# Design review: a minibinder against single-stranded DNA-binding protein

The target is single-stranded DNA-binding protein from Nocardioides.

Target sequence: MLNNTTVTFAGNLVEDPELRFTPTGKAVADFRVLVNRRTKNEDGEYVDAEPTGHSCTLWEKQAEHLAESGRKGDRVMVTGQLVTESYHDRDSGEKRYKTRIQVDEVGLSLAWKPARVITA

Starting binder: MTLRERMQDEFAALFIFFMKTKDFEEIEEFFNSLSEEELEIFEELFEESAEIYEEHGPNGGYPPNANYEQEIKDFEELRKFFKKYRKENQ

Every structure and binding outcome described here is a computational prediction rather than a measurement.

## Helix 3 and the loop that follows it

If binder Ile52 is changed to Leu, binding to the target is predicted to be comparable. From helix 3, isoleucine lies against target Arg20, Phe21, Thr22 and Val28, and leucine keeps all but Phe21. The site seems to accept either of these similarly sized aliphatic side chains. The starting design remains the current lead.

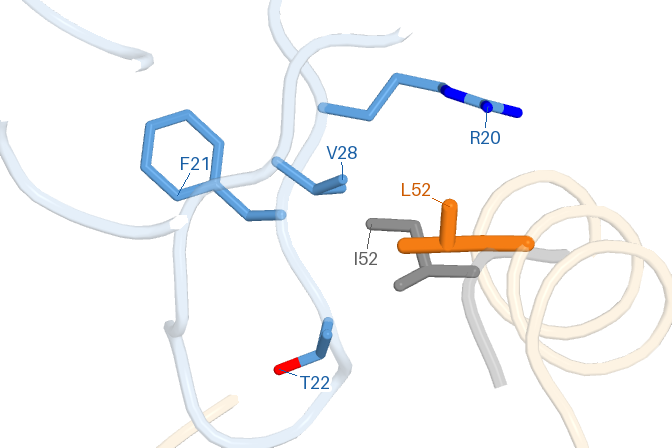
Binder Ile52 to Leu, with the old side chain in gray, the new one in orange, and target Arg20, Phe21, Thr22 and Val28 in blue. Here and below, any dashes link polar atoms that lie close in one sampled model; the text follows the consensus of the predictions, so the two can differ.

Computed for Asn65 to Tyr, in the binder's loop: tighter binding. Asparagine has no lasting contact with the target, and tyrosine only grazes target Gln81. Meanwhile, binder Ile52 loses target Phe21 and binder His56 loses target Arg100, so the contacts do not explain the gain. This candidate becomes the current lead.

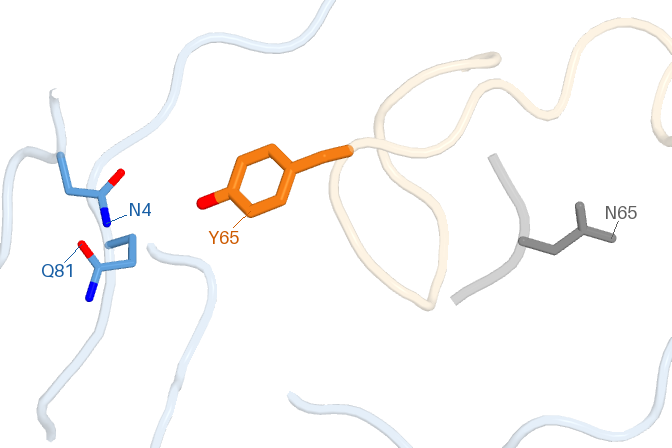
Binder Asn65 to Tyr near target Asn4 and Gln81, with the old binder laid onto the new pose.

For the candidate combining Ala12 to Asn, Ile52 to Leu and Tyr62 to Ile, predicted binding improves. The binder shifts on the target. Its loop residue 62 leaves target Lys26, Trp59 and Glu60 to settle against Gln81, Val83 and Gln102, with a backbone hydrogen bond to the last. In helix 1, binder residue 12 moves from target Thr24 to Pro23, while binder Leu52 adds target Val28.

Among other changes, binder Tyr53 gains target Thr22 and binder Gln8 loses target Phe21. The smaller, branched Ile62 may let the loop seat against the target's strands, but no substitution can be credited separately. All three pass into the current lead.

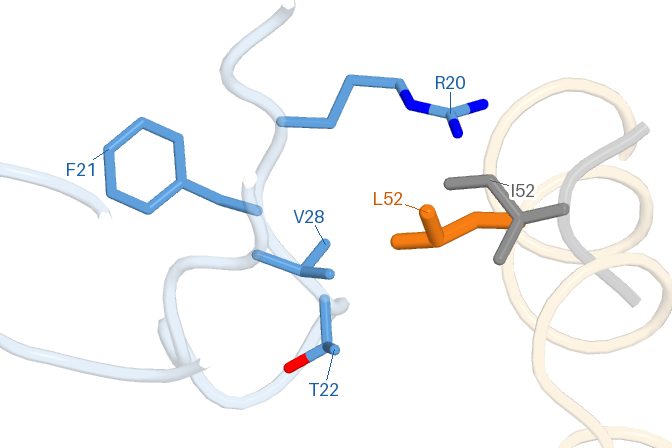
Binder Ile52 to Leu, shown with target Arg20, Phe21, Thr22 and Val28.

## Charged positions on the helices

Once Glu10, Ile16, Glu55 and Glu76 are each changed to Lys, the binder is predicted to bind more tightly. Binder Glu55 forms a salt bridge with target Arg20 but sits near the like charge of target Asp30. Lys55 instead pairs with target Glu18 and Asp30. Binder Lys16 comes to rest on target Thr24, while the lysines at 10 and 76 make no stable contact. Turning repulsion into attraction at position 55 is a plausible cause, although it is not isolated. The current lead takes all four lysines.

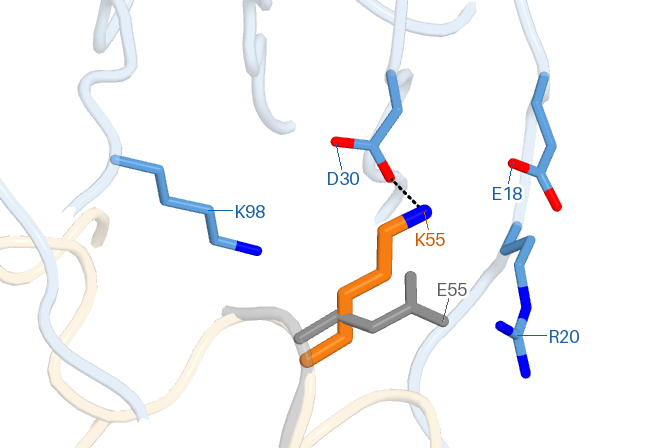
Binder Glu55 to Lys among target Glu18, Arg20, Asp30 and Lys98.

## Around target Trp59, Arg20 and Pro23

If His56 to Tyr, Pro64 to Gly, Ala66 to Pro and Glu69 to Gln are made together, binding is expected to be far poorer. No reliable pose emerges, so only the old contacts offer clues. Binder His56 hydrogen-bonds to target Asp30 and nestles against target Val28, Thr57 and Trp59. Binder Pro64 leans on the same tryptophan, whereas positions 66 and 69 have no steady partner. A larger ring at 56, or altered loop flexibility from moving the proline, could disturb this patch. The current lead stays.

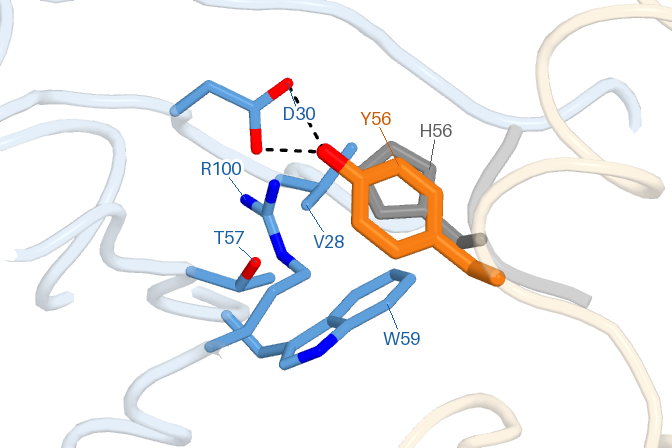
Binder His56 to Tyr beside target Val28, Asp30, Thr57, Trp59 and Arg100.

Computed for Phe11 to His, Glu48 to Lys and Glu71 to Gln: much weaker binding, with no dependable placement. In the current lead, which is kept, binder Phe11 covers target Pro23, binder Glu48 has a backbone hydrogen bond with target Arg20, and binder Glu71 hydrogen-bonds to target Thr22 and Thr24. Each change could hurt: histidine is more polar than phenylalanine, lysine brings positive charge toward arginine, and glutamine accepts hydrogen bonds less strongly than glutamate.

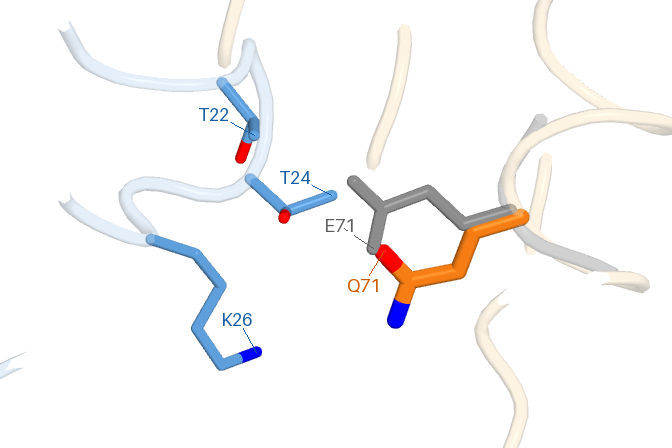
Binder Glu71 to Gln near target Thr22, Thr24 and Lys26, with the candidate laid onto the earlier pose.

For the candidate with Lys16 to Glu, Leu52 to Phe, His56 to Tyr and Pro64 to Gly, predicted binding deteriorates sharply. Its pose is uncertain, and it is set aside. The substitutions reverse a charge beside target Thr24, enlarge the side chains facing target Arg20 and Asp30, and remove the proline ring from target Trp59. Crowding and a looser loop are both possible causes.

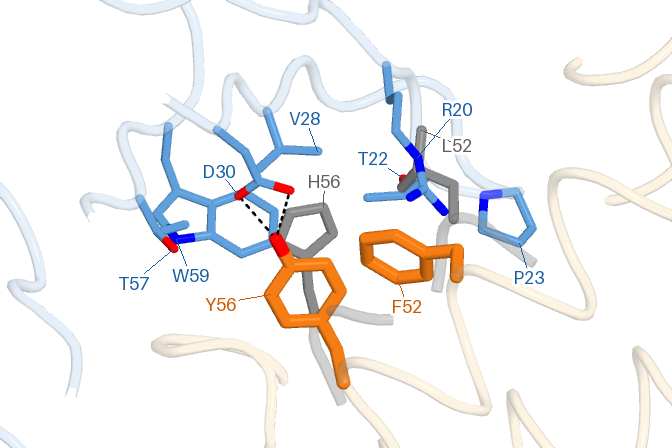
Binder His56 to Tyr and Leu52 to Phe, with target Arg20, Thr22, Pro23, Val28, Asp30, Thr57 and Trp59.

Once Ser49 to Asp, Leu52 to Phe, Asn59 to Phe and Pro64 to Gly are introduced, the design becomes a far weaker binder in the prediction. It cannot be placed reliably and is dropped. Binder Ser49 lies against target Pro23, where a charge may be costly to bury. Binder Asn59 hydrogen-bonds to target Trp59 and Gln102, a role a phenylalanine side chain cannot fill. The recurring changes at 52 and 64 may also contribute.

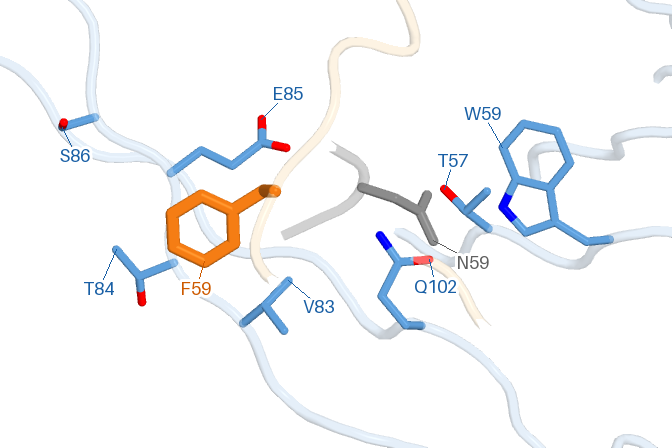
Binder Asn59 to Phe among target Thr57, Trp59, Val83, Thr84, Glu85, Ser86 and Gln102.

If Gln8 to Arg, Glu51 to Asp, His56 to Tyr and Tyr65 to Ala are made, modelled binding is far poorer. The binder's shorter Asp51 loses the salt bridge to target Arg20. Its Tyr56 keeps the histidine's neighbors but touches target Asp30 without the hydrogen bond. Binder Tyr65, which in the current lead spans target Lys26, Trp59 and Glu60, gives way to an alanine that only brushes the lysine and glutamate.

Position 8 has no steady contact either way. Binder Asn59 also lets go of target Trp59, and a new salt bridge from binder Glu71 to target Lys26 apparently cannot offset these losses. Nothing is carried forward.

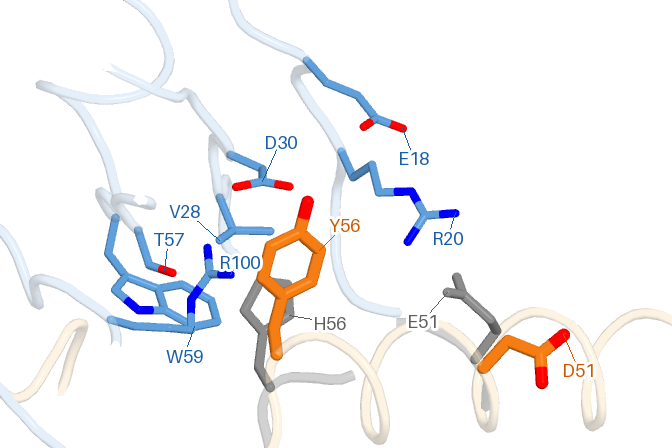
Binder His56 to Tyr and Glu51 to Asp, with target Glu18, Arg20, Val28, Asp30, Thr57, Trp59 and Arg100.

Computed for Asn12 to Lys, Leu52 to Phe, Tyr68 to Leu and Glu71 to Asn: far weaker binding, without a trustworthy pose. Binder Asn12 and Leu52 ordinarily meet target Pro23 and Arg20, respectively, and both grow larger here. In helix 4, leucine removes an aromatic partner of target Trp59, and asparagine may be too short to reach target Thr22 and Thr24. The current lead stands.

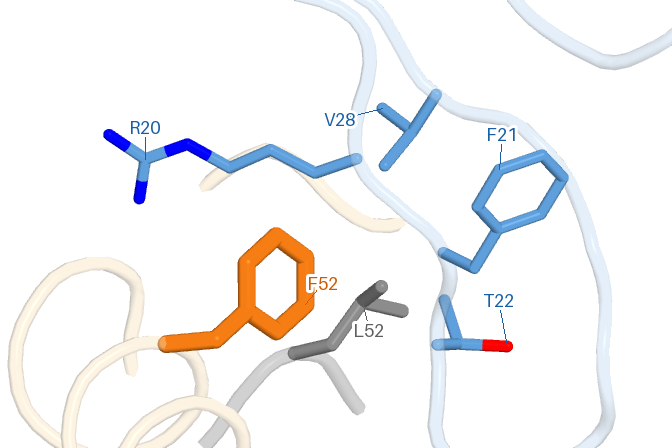
Binder Leu52 to Phe beside target Arg20, Phe21, Thr22 and Val28.

For the Asn59 to Tyr candidate, predicted binding deteriorates. The binder's asparagine hydrogen-bonds to target Trp59 and Gln102, whereas tyrosine only skims target Thr84, Glu85 and Gln102. Binder Ile62 also loses target Gln102, though binder His56 gains packing against target Asp30. This lone substitution, which is not kept, suggests that a compact polar group suits the position better than a large ring.

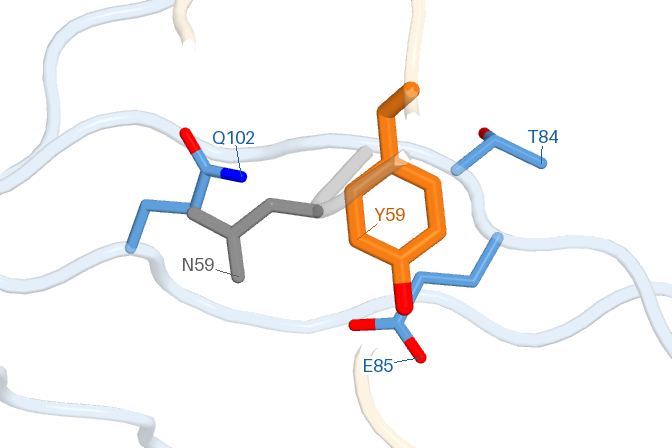
Binder Asn59 to Tyr near target Thr84, Glu85 and Gln102, with the old binder laid onto the new pose.

Once Asn12 to Leu, Ser49 to Phe, Leu52 to Trp and Tyr68 to Val are introduced, the binder is expected to bind much more weakly. No convincing pose is found, and the current lead holds. Binder Asn12 and Ser49 both touch target Pro23, and binder Leu52 touches target Arg20, so larger hydrophobic groups may overfill this region. Valine at 68 also offers target Trp59 less surface than tyrosine.

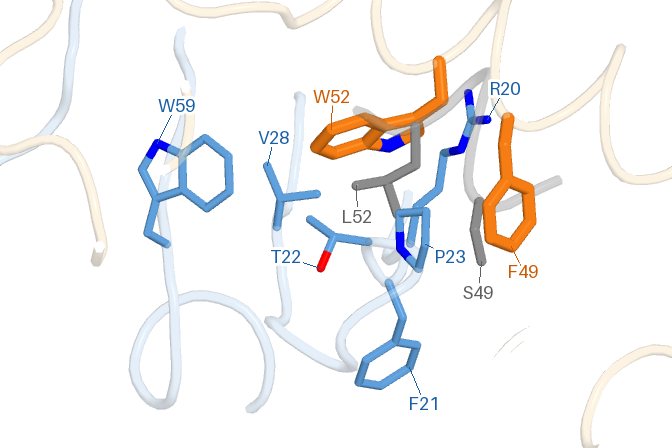
Binder Leu52 to Trp and Ser49 to Phe, with target Arg20, Phe21, Thr22, Pro23, Val28 and Trp59.

## Helix 1 and the target's acidic patch

If Lys16 to Tyr is made, binding is predicted to be poorer. Tyrosine keeps the contact with target Thr24 and adds a hydrogen bond to its backbone, and binder Met19 reaches that threonine too. However, binder Glu71 loses its hydrogen bond to target Thr22, and binder Tyr65 loses target Glu60. These losses may outweigh the local gain. Lys16 is retained.

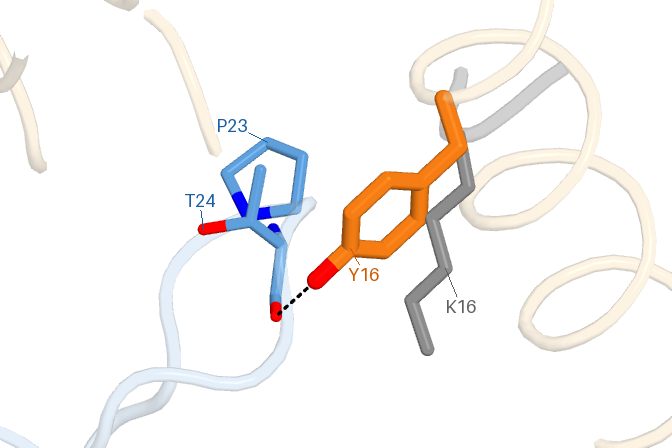
Binder Lys16 to Tyr beside target Pro23 and Thr24.

Computed for Asn12 to Met, Lys16 to Ile, Lys55 to Tyr and Tyr65 to Trp: much weaker binding. The pose is unresolved, but a neutral tyrosine at 55 cannot supply the salt bridges to target Glu18 and Asp30. The other changes put hydrophobic groups by target Pro23 and Thr24 and a larger ring by target Trp59, and may share responsibility. None is kept.

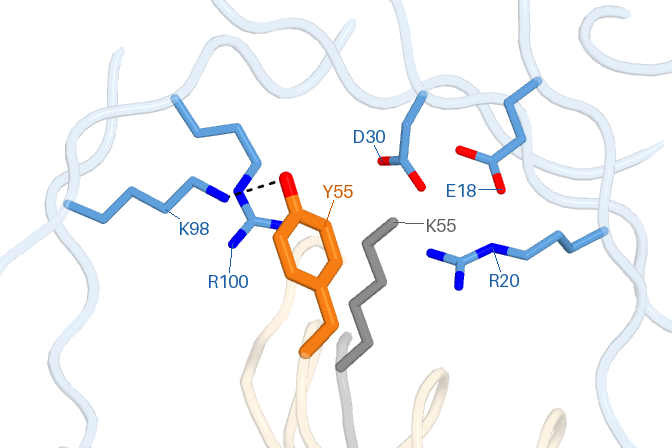
Binder Lys55 to Tyr among target Glu18, Arg20, Asp30, Lys98 and Arg100.

For the candidate reverting Asn12 to Ala, Leu52 to Ile, Lys55 to Glu and Lys76 to Glu, predicted binding deteriorates greatly. Binder Glu55 pairs with target Arg20 again but returns to the like charge of target Asp30. Binder Ala12 hardly reaches target Pro23, binder Ile52 adds target Thr22, and position 76 still has no steady contact.

The binder's loop gains backbone hydrogen bonds with target Ser86 and Gln102, while its Asn59 releases target Trp59. The result fits a preference for positive charge at 55, again without isolating it. The current lead is unchanged.

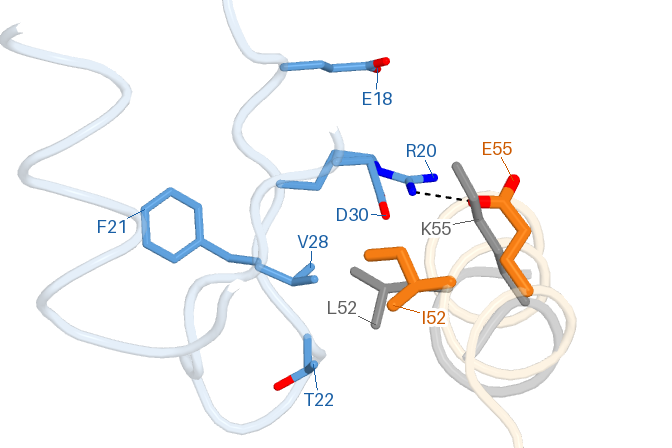
Binder Leu52 to Ile and Lys55 to Glu, with target Glu18, Arg20, Phe21, Thr22, Val28 and Asp30.

## The loop and helix 4

Once Asn12 to Val, Gly60 to Met, Pro64 to Ile and Tyr68 to Lys are introduced, the design is modelled as a far weaker binder. It has no reliable pose and is discarded. The binder's proline and tyrosine rings are both taken from target Trp59, and valine replaces an amide beside target Pro23. Binder Gly60 lightly contacts target Val83, Glu85 and Gln102, where methionine may lack room or restrict the backbone.

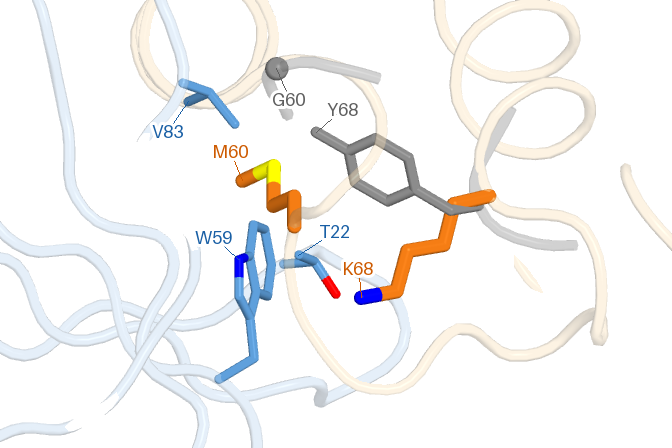
Binder Gly60 to Met and Tyr68 to Lys near target Thr22, Trp59 and Val83, with the candidate laid onto the earlier pose.

## The whole interface

The best design is the candidate that introduces the four lysines, and it is predicted to bind far better than the start, in a confidently modelled pose. It carries Glu10 to Lys, Ala12 to Asn, Ile16 to Lys, Ile52 to Leu, Glu55 to Lys, Tyr62 to Ile, Asn65 to Tyr and Glu76 to Lys.

Final binder: MTLRERMQDKFNALFKFFMKTKDFEEIEEFFNSLSEEELEIFEELFEESAELYEKHGPNGGIPPYANYEQEIKDFKELRKFFKKYRKENQ

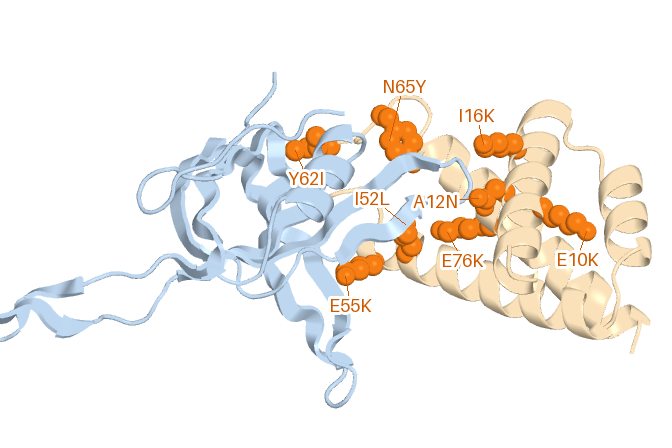
The final complex, with the target in pale blue, the binder in pale orange and side chains that differ from the start as orange spheres.

The predictions favor a binder that surrounds target Pro23 and Thr24 with aromatic rings (Phe11, Phe15, Tyr53), small polar residues (Asn12, Ser49) and Lys16, while its Glu71 accepts hydrogen bonds from target Thr22 and Thr24. Along binder helix 3, they favor a long acidic side chain at 51 and an aliphatic one at 52 for target Arg20, a positive charge at 55 for target Glu18 and Asp30, and histidine at 56 to hydrogen-bond with that aspartate. Binder His56, Asn59, Pro64, Tyr65 and Tyr68 gather around target Trp59, with the binder's aliphatic Ile62 against target Gln81 and Gln102.

Single substitutions argue against tyrosine at binder positions 16 and 59. Less certainly, because these changes come only in combinations, the predictions disfavor aromatics at 52, a negative charge at 55, tyrosine at 56, and replacing Pro64, Tyr68 or Glu71.